Q: What is the target, and where does the binder sit?

A: It is a low molecular weight phosphatase family protein from Pseudovibrio. The site is a short hydrophobic helix with neighboring loops and strand residues. Structures and outcomes here are all computed, not measured.

Q: Here is the target sequence: MQATNLLFVCQTNAFLSLLAEAYCNSIAGPEIRAFSAGPAPASAISKSAKKILFEQGLSEAGLEPKSWDIFALPHAPQPDFLVTLQITNEILLQPNWQVAPKVVHWQLNLNQFDGGSKMTKANATKLFNYISATIDRSLAAGFFSNYMARPPFDLKNIA

And the starting design, a 74-residue minibinder: SLEELRRKEKVRHLLRYFFKFLKEPAKDYPSREAYRKMFDRESKKLMKKLSVEFDLSLEVVEEIFEEAYEEVFG

Co-folded model of the target and the binder:
């Protein structure tokens, strides 16, 4: 069974989208593969994200802020779904994907959750609980399971 | 300049992931020769594209390419 690729996107890929990637991969079966990126990646994962990962028993390995442009590179995993987490206007400036993903907007109420540079641990935990619950519900409902698979890439025929 | 450094960092970031993504499918090629040919062709193509897109000389992009290669494969 070919995995469905989810690309979680926030502006800097330093907090919420990294947590979504880590959480989704920790609970999803082999049919789902999660990635994360942003249009303006930060230089490092945020301290708040590191604390949440530690408290939730989630591995930090392989998690770093990265540009969503990398998923338009040759041989990149092709996103089947682009899941935006607090980004609306940047969707108009998407990378030139090889195959356009289905766009899903998970609009979070930013006014209730301060995701800025001085985020409290309590607010970081609330954001994580919200995104993890949203991921749980979406996976349980089969939200990502009924979309057409991307065309298979056959490397065996390349000489 | 600071803007030139930003452009170089963006190119470095893209090349790191280009190598990471190419490293994974290396097992699926029928021979080392076939892989090397694909790698050389795709690398040359990408370097030229990055040189134009980021307004950096090909020589500068090739330097960054070598650094990123060593980081991923070294």

How do they meet?

A: The binder's first helix lies along target E64 to P77, while its second reaches target L73 and H75. Each design alters the parent, the best binder sequence so far.

Q: What comes of F21Y+L22N+Y29L+M38K? F21 rests against target I70, L73 and H75 to P77, L22 and M38 against H75, and Y29 against I158.

A: It ranks far lower, with no reliable pose. Adding polar groups at hydrophobic contacts may be costly, but no substitution is isolated.

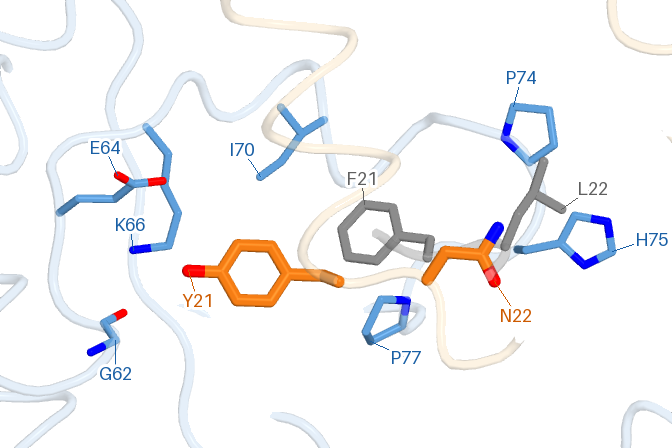
F21Y and L22N overlaid on the parent's pose near target I70 and H75, with old side chains gray, new ones orange and target residues blue. The close-ups each come from a single predicted structure, whose polar contacts are dashed; the text goes by what most predictions agree on, which may be fewer bonds.

Q: And F21I+Y29A, replacing the rings that touch target I70's patch and I158?

A: This also falls far behind, and the prediction finds no dependable placement. Isoleucine may fill the phenyl ring's space poorly, though Y29A could contribute.

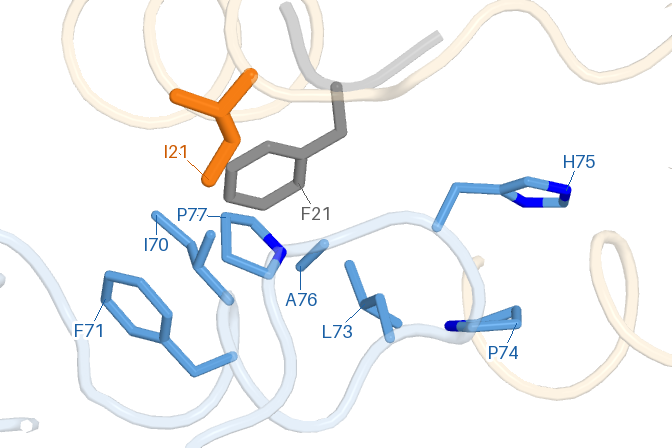
F21I beside target I70, L73 and P77.

Q: What about Y17H+P25E? Y17 hydrogen-bonds to target E64 and touches K66 and I70; P25 has no lasting contact.

A: It ranks higher and becomes the parent. H17 keeps K66 and I70 without the hydrogen bond, while E25 forms one with target H75. Removing a helix proline may also help; the credit cannot be divided.

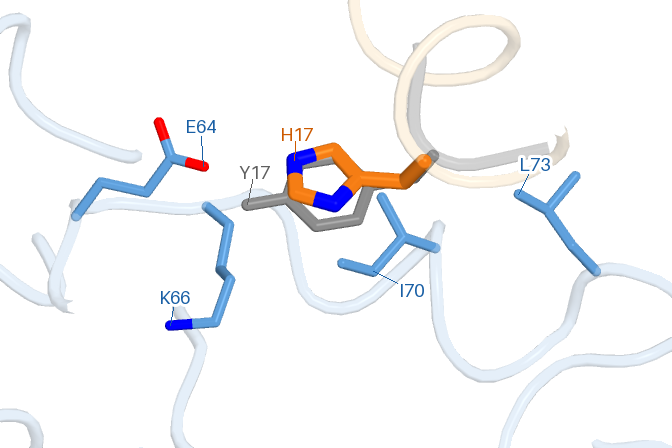
Y17H with target E64, K66 and I70.

Q: How does F18L fare? F18 lies against target P74.

A: It comes out ahead and is carried forward. The pose shifts: L18 meets target L73 and A76, and binder F21 trades H75 and A76 for F35 and F71. E25 loses its hydrogen bond. The smaller leucine probably lets the helix settle more snugly.

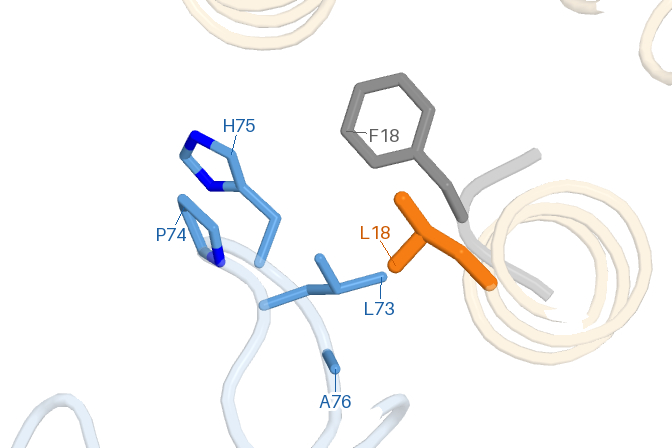
F18L among target L73, P74 and A76.

Q: What does H13Q+L22Q do? H13 touches target K66 and hydrogen-bonds to the S67 backbone; L22 grazes H75.

A: The result is a far poorer predicted binder. Q13 holds no stable contact, Q22 still grazes H75, and binder K10 leaves target D69. Losing the histidine's anchor is a plausible cause, though unseparated from L22Q.

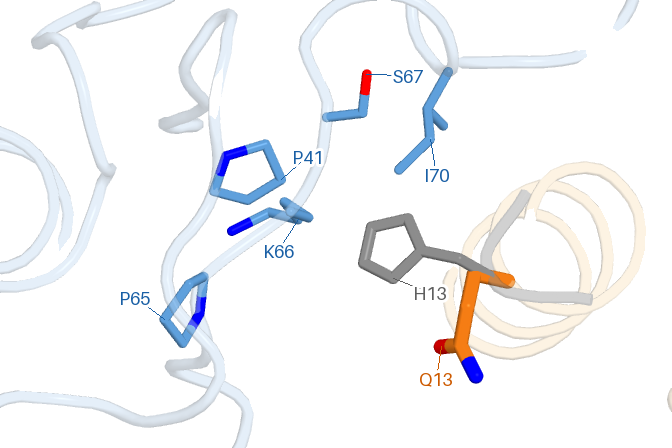
H13Q near target K66 and S67.

Q: And R16Y+E42D+F54H+F65Y? Of these, only E42 steadily touches the parent's target, at H75.

A: This ranks higher, making it the new parent. Y16 brushes target E64, D42 brushes H75 and I158, and binder H54 and Y65 make no steady contact. Such light contacts do not explain the gain.

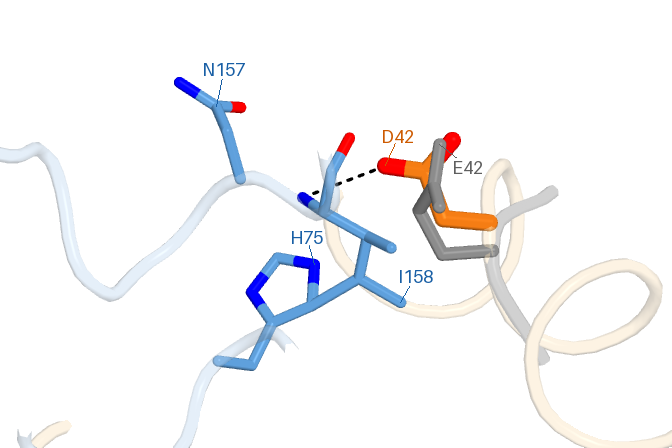
E42D with target H75 and I158.

Q: What happens with L14I, where leucine sits against target D69 and I70?

A: It drops far behind in the prediction. I14 touches I70 and L73 instead, and binder K10 loses D69 too. Branching next to the backbone seems to give the wrong shape here, despite equal size.

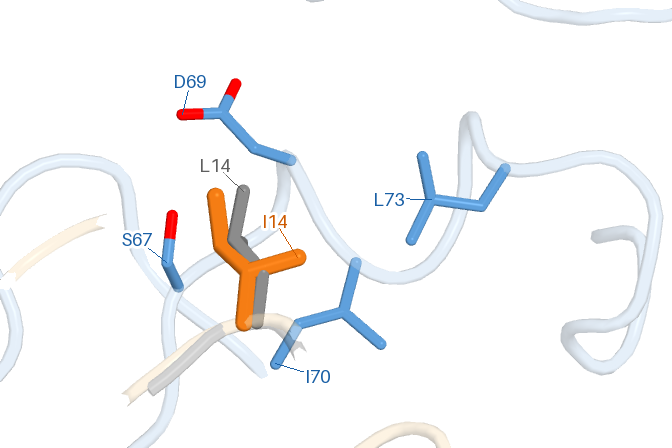
L14I beside target D69, I70 and L73.

Q: Consider H17Y+F21V+E25S+F39L. H17 touches target E64, K66 and I70; F21 touches F35, I70, F71 and P77; E25 skims L155 and K156; F39 meets H75.

A: It ranks far lower. In a shifted pose, Y17 hydrogen-bonds to E64 and L39's backbone to H75, but V21 misses I70 and S25 has no stable partner. The new bonds may not repay the lost packing.

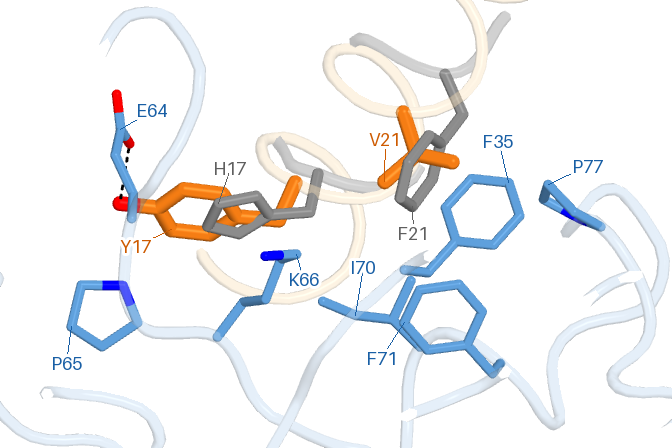
F21V and H17Y near target F35, E64 and I70.

Q: What about L22V+R41Q? L22 only grazes target H75, and binder R41 has no regular contact.

A: This is a better predicted binder and takes over as parent. V22 still grazes H75 and Q41 stays off the target, so the contacts offer no explanation.

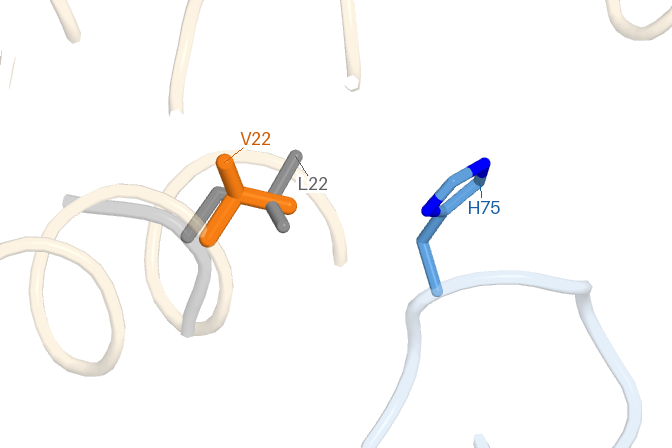
L22V next to target H75.

Q: And L18Q+F21M+E25D+D42W? L18 touches target L73, H75 and A76, and F21 the patch around F71. In this parent, E25 forms a salt bridge with target R33 and D42 a hydrogen bond with H75.

A: It comes out far behind, without a trustworthy pose. Polar glutamine and flexible methionine may weaken the hydrophobic center, but any of the substitutions could be responsible.

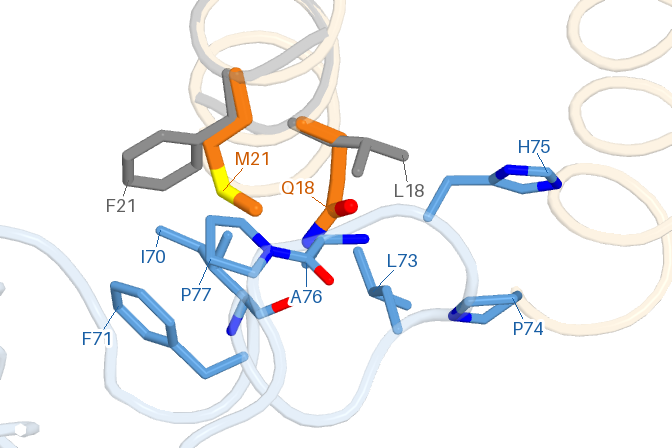
F21M and L18Q overlaid on the parent's pose near target I70, F71 and L73.

Q: How does F21W+F39L do? F21 touches target F35, K66, I70, F71 and P77, and F39 touches H75.

A: It ranks far below the parent. W21 reaches only A76 and P77, and L39 lets go of H75. Tryptophan looks too bulky for phenylalanine's place, although F39L may share the blame.

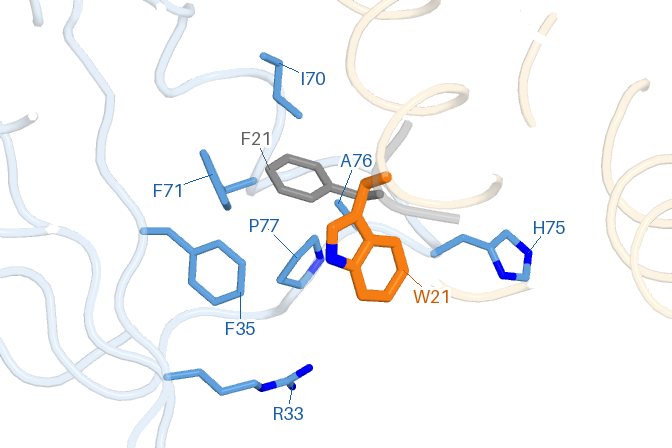
F21W with target F35, F71, A76 and P77.

Q: What of L14Y+E25A, at the contacts with target D69 and I70 and the salt bridge to R33?

A: The design is a far poorer predicted binder, with no settled pose. Tyrosine may crowd a spot that already rejects isoleucine, while alanine cannot pair with R33.

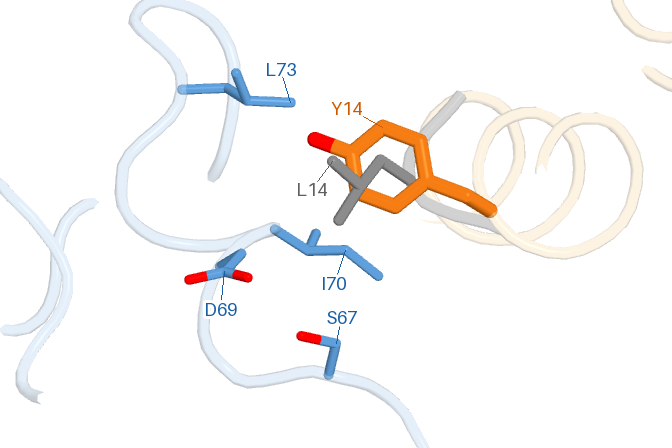
L14Y beside target D69 and I70.

Q: And L18I, where leucine meets target L73, H75 and A76?

A: It ranks lower. I18 keeps those neighbors and adds I70, while binder K49 moves from target P74 to L73. Leucine's shape presumably fits better; touching more residues need not help.

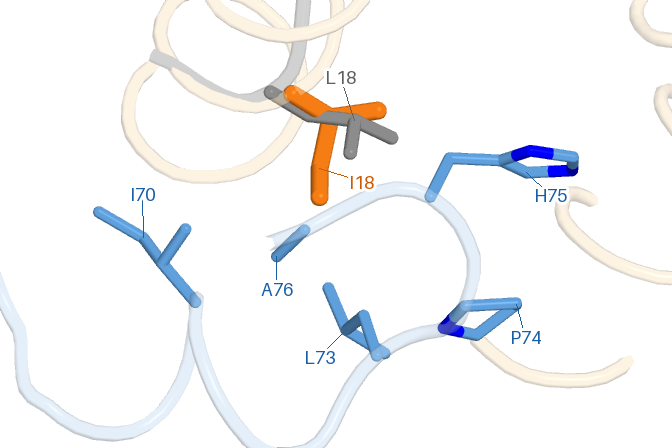
L18I among target I70, L73, H75 and A76.

Q: What does Y16F do? Y16 just brushes target E64.

A: The ranking is about unchanged, and the parent stays. F16 has no persistent contact, suggesting the hydroxyl contributes little.

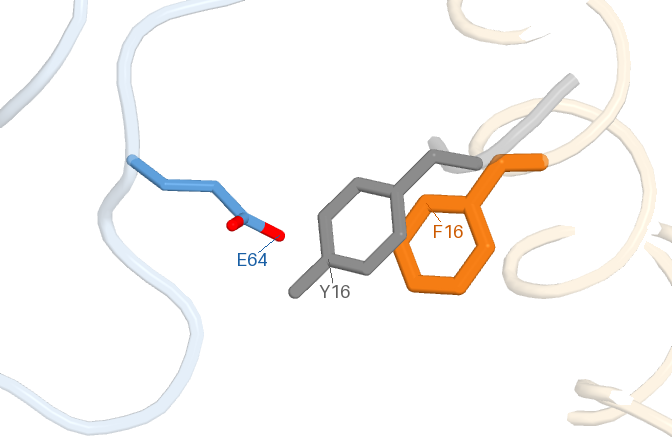
Y16F near target E64.

Q: What about H17Y alone? H17 lies against target E64, K66 and I70.

A: It comes out about level, so H17 remains. Y17 keeps those contacts and adds a hydrogen bond to E64. Either ring seems adequate, perhaps because that bond merely replaces one to water.

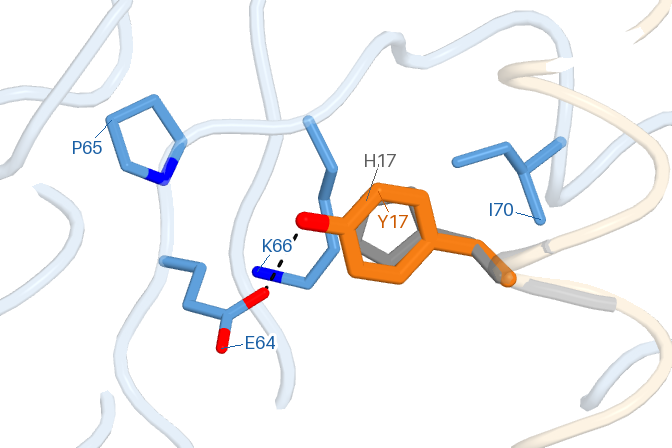
H17Y with target E64, K66 and I70.

Q: And F21V alone, replacing the ring against target F35, K66, I70, F71 and P77?

A: It ranks far lower. V21 loses I70, binder K10 loses target D69, and binder D42 loses its hydrogen bond to H75. Valine probably underfills the patch, which could also account for the earlier design containing it.

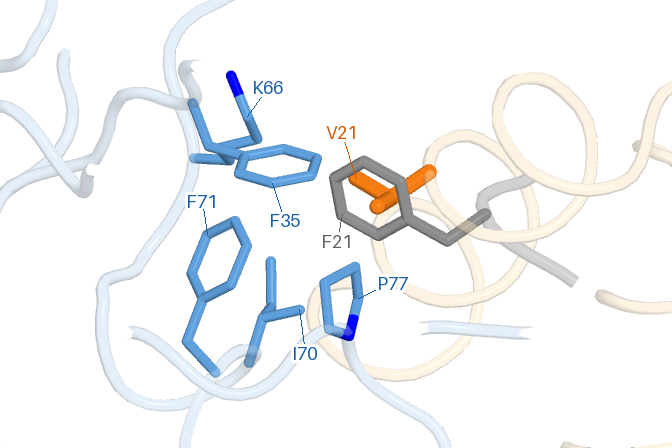
F21V among target F35, I70, F71 and P77.

Q: How does E25T fare, given E25's salt bridge with target R33?

A: It roughly ties with the parent, which is retained. T25 makes no steady contact, so the salt bridge appears dispensable.

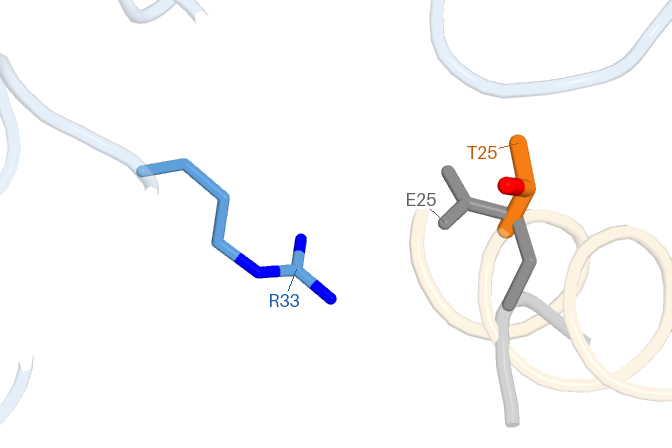
E25T near target R33.

Q: What about H17Y+V22L? H17 touches target E64, K66 and I70, while V22 skims H75.

A: This comes out behind. Y17 again hydrogen-bonds to E64, and L22 presses more closely on H75. Since H17Y alone is neutral, V22L is the likely cause, perhaps through crowding.

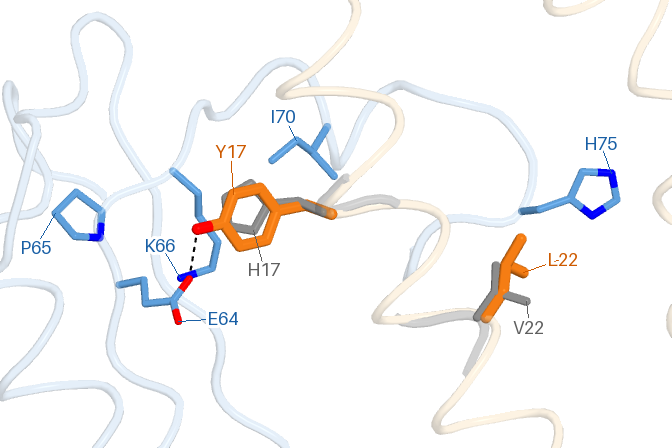
H17Y and V22L with target E64, K66, I70 and H75.

Q: Which design is best overall?

A: The parent formed by L22V+R41Q, which ranks far higher than the start and has a confidently predicted interface. It carries R16Y+Y17H+F18L+L22V+P25E+R41Q+E42D+F54H+F65Y.

Its sequence is: SLEELRRKEKVRHLLYHLFKFVKEEAKDYPSREAYRKMFDQDSKKLMKKLSVEHDLSLEVVEEIYEEAYEEVFG

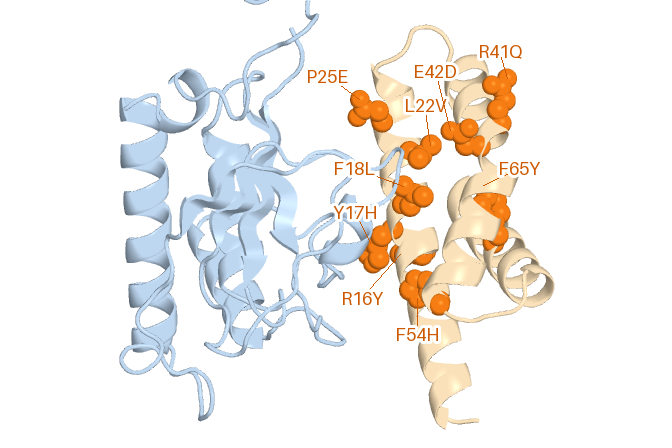
The final complex, target pale blue and binder pale orange, with side chains that differ from the start as orange spheres.

Q: What does this target want from a binder?

A: The predictions favor well-fitted hydrophobic side chains on the first helix: L14 against target D69 and I70, L18 against L73, H75 and A76, and F21 against F35, I70, F71 and P77. They favor keeping binder H13 at the S67 backbone, with histidine or tyrosine at 17 and apparently valine over leucine at 22. Binder 16 and 25 tolerate some change.

Around this center, binder K10 and K20 form salt bridges with target D69 and E64, and binder F39 and D42 meet H75, though none is varied alone. The predictions argue against isoleucine at 14 or 18 and against replacing F21: valine does badly by itself, as does every combination altering that ring. An extra hydrogen bond is no assurance of better predicted binding.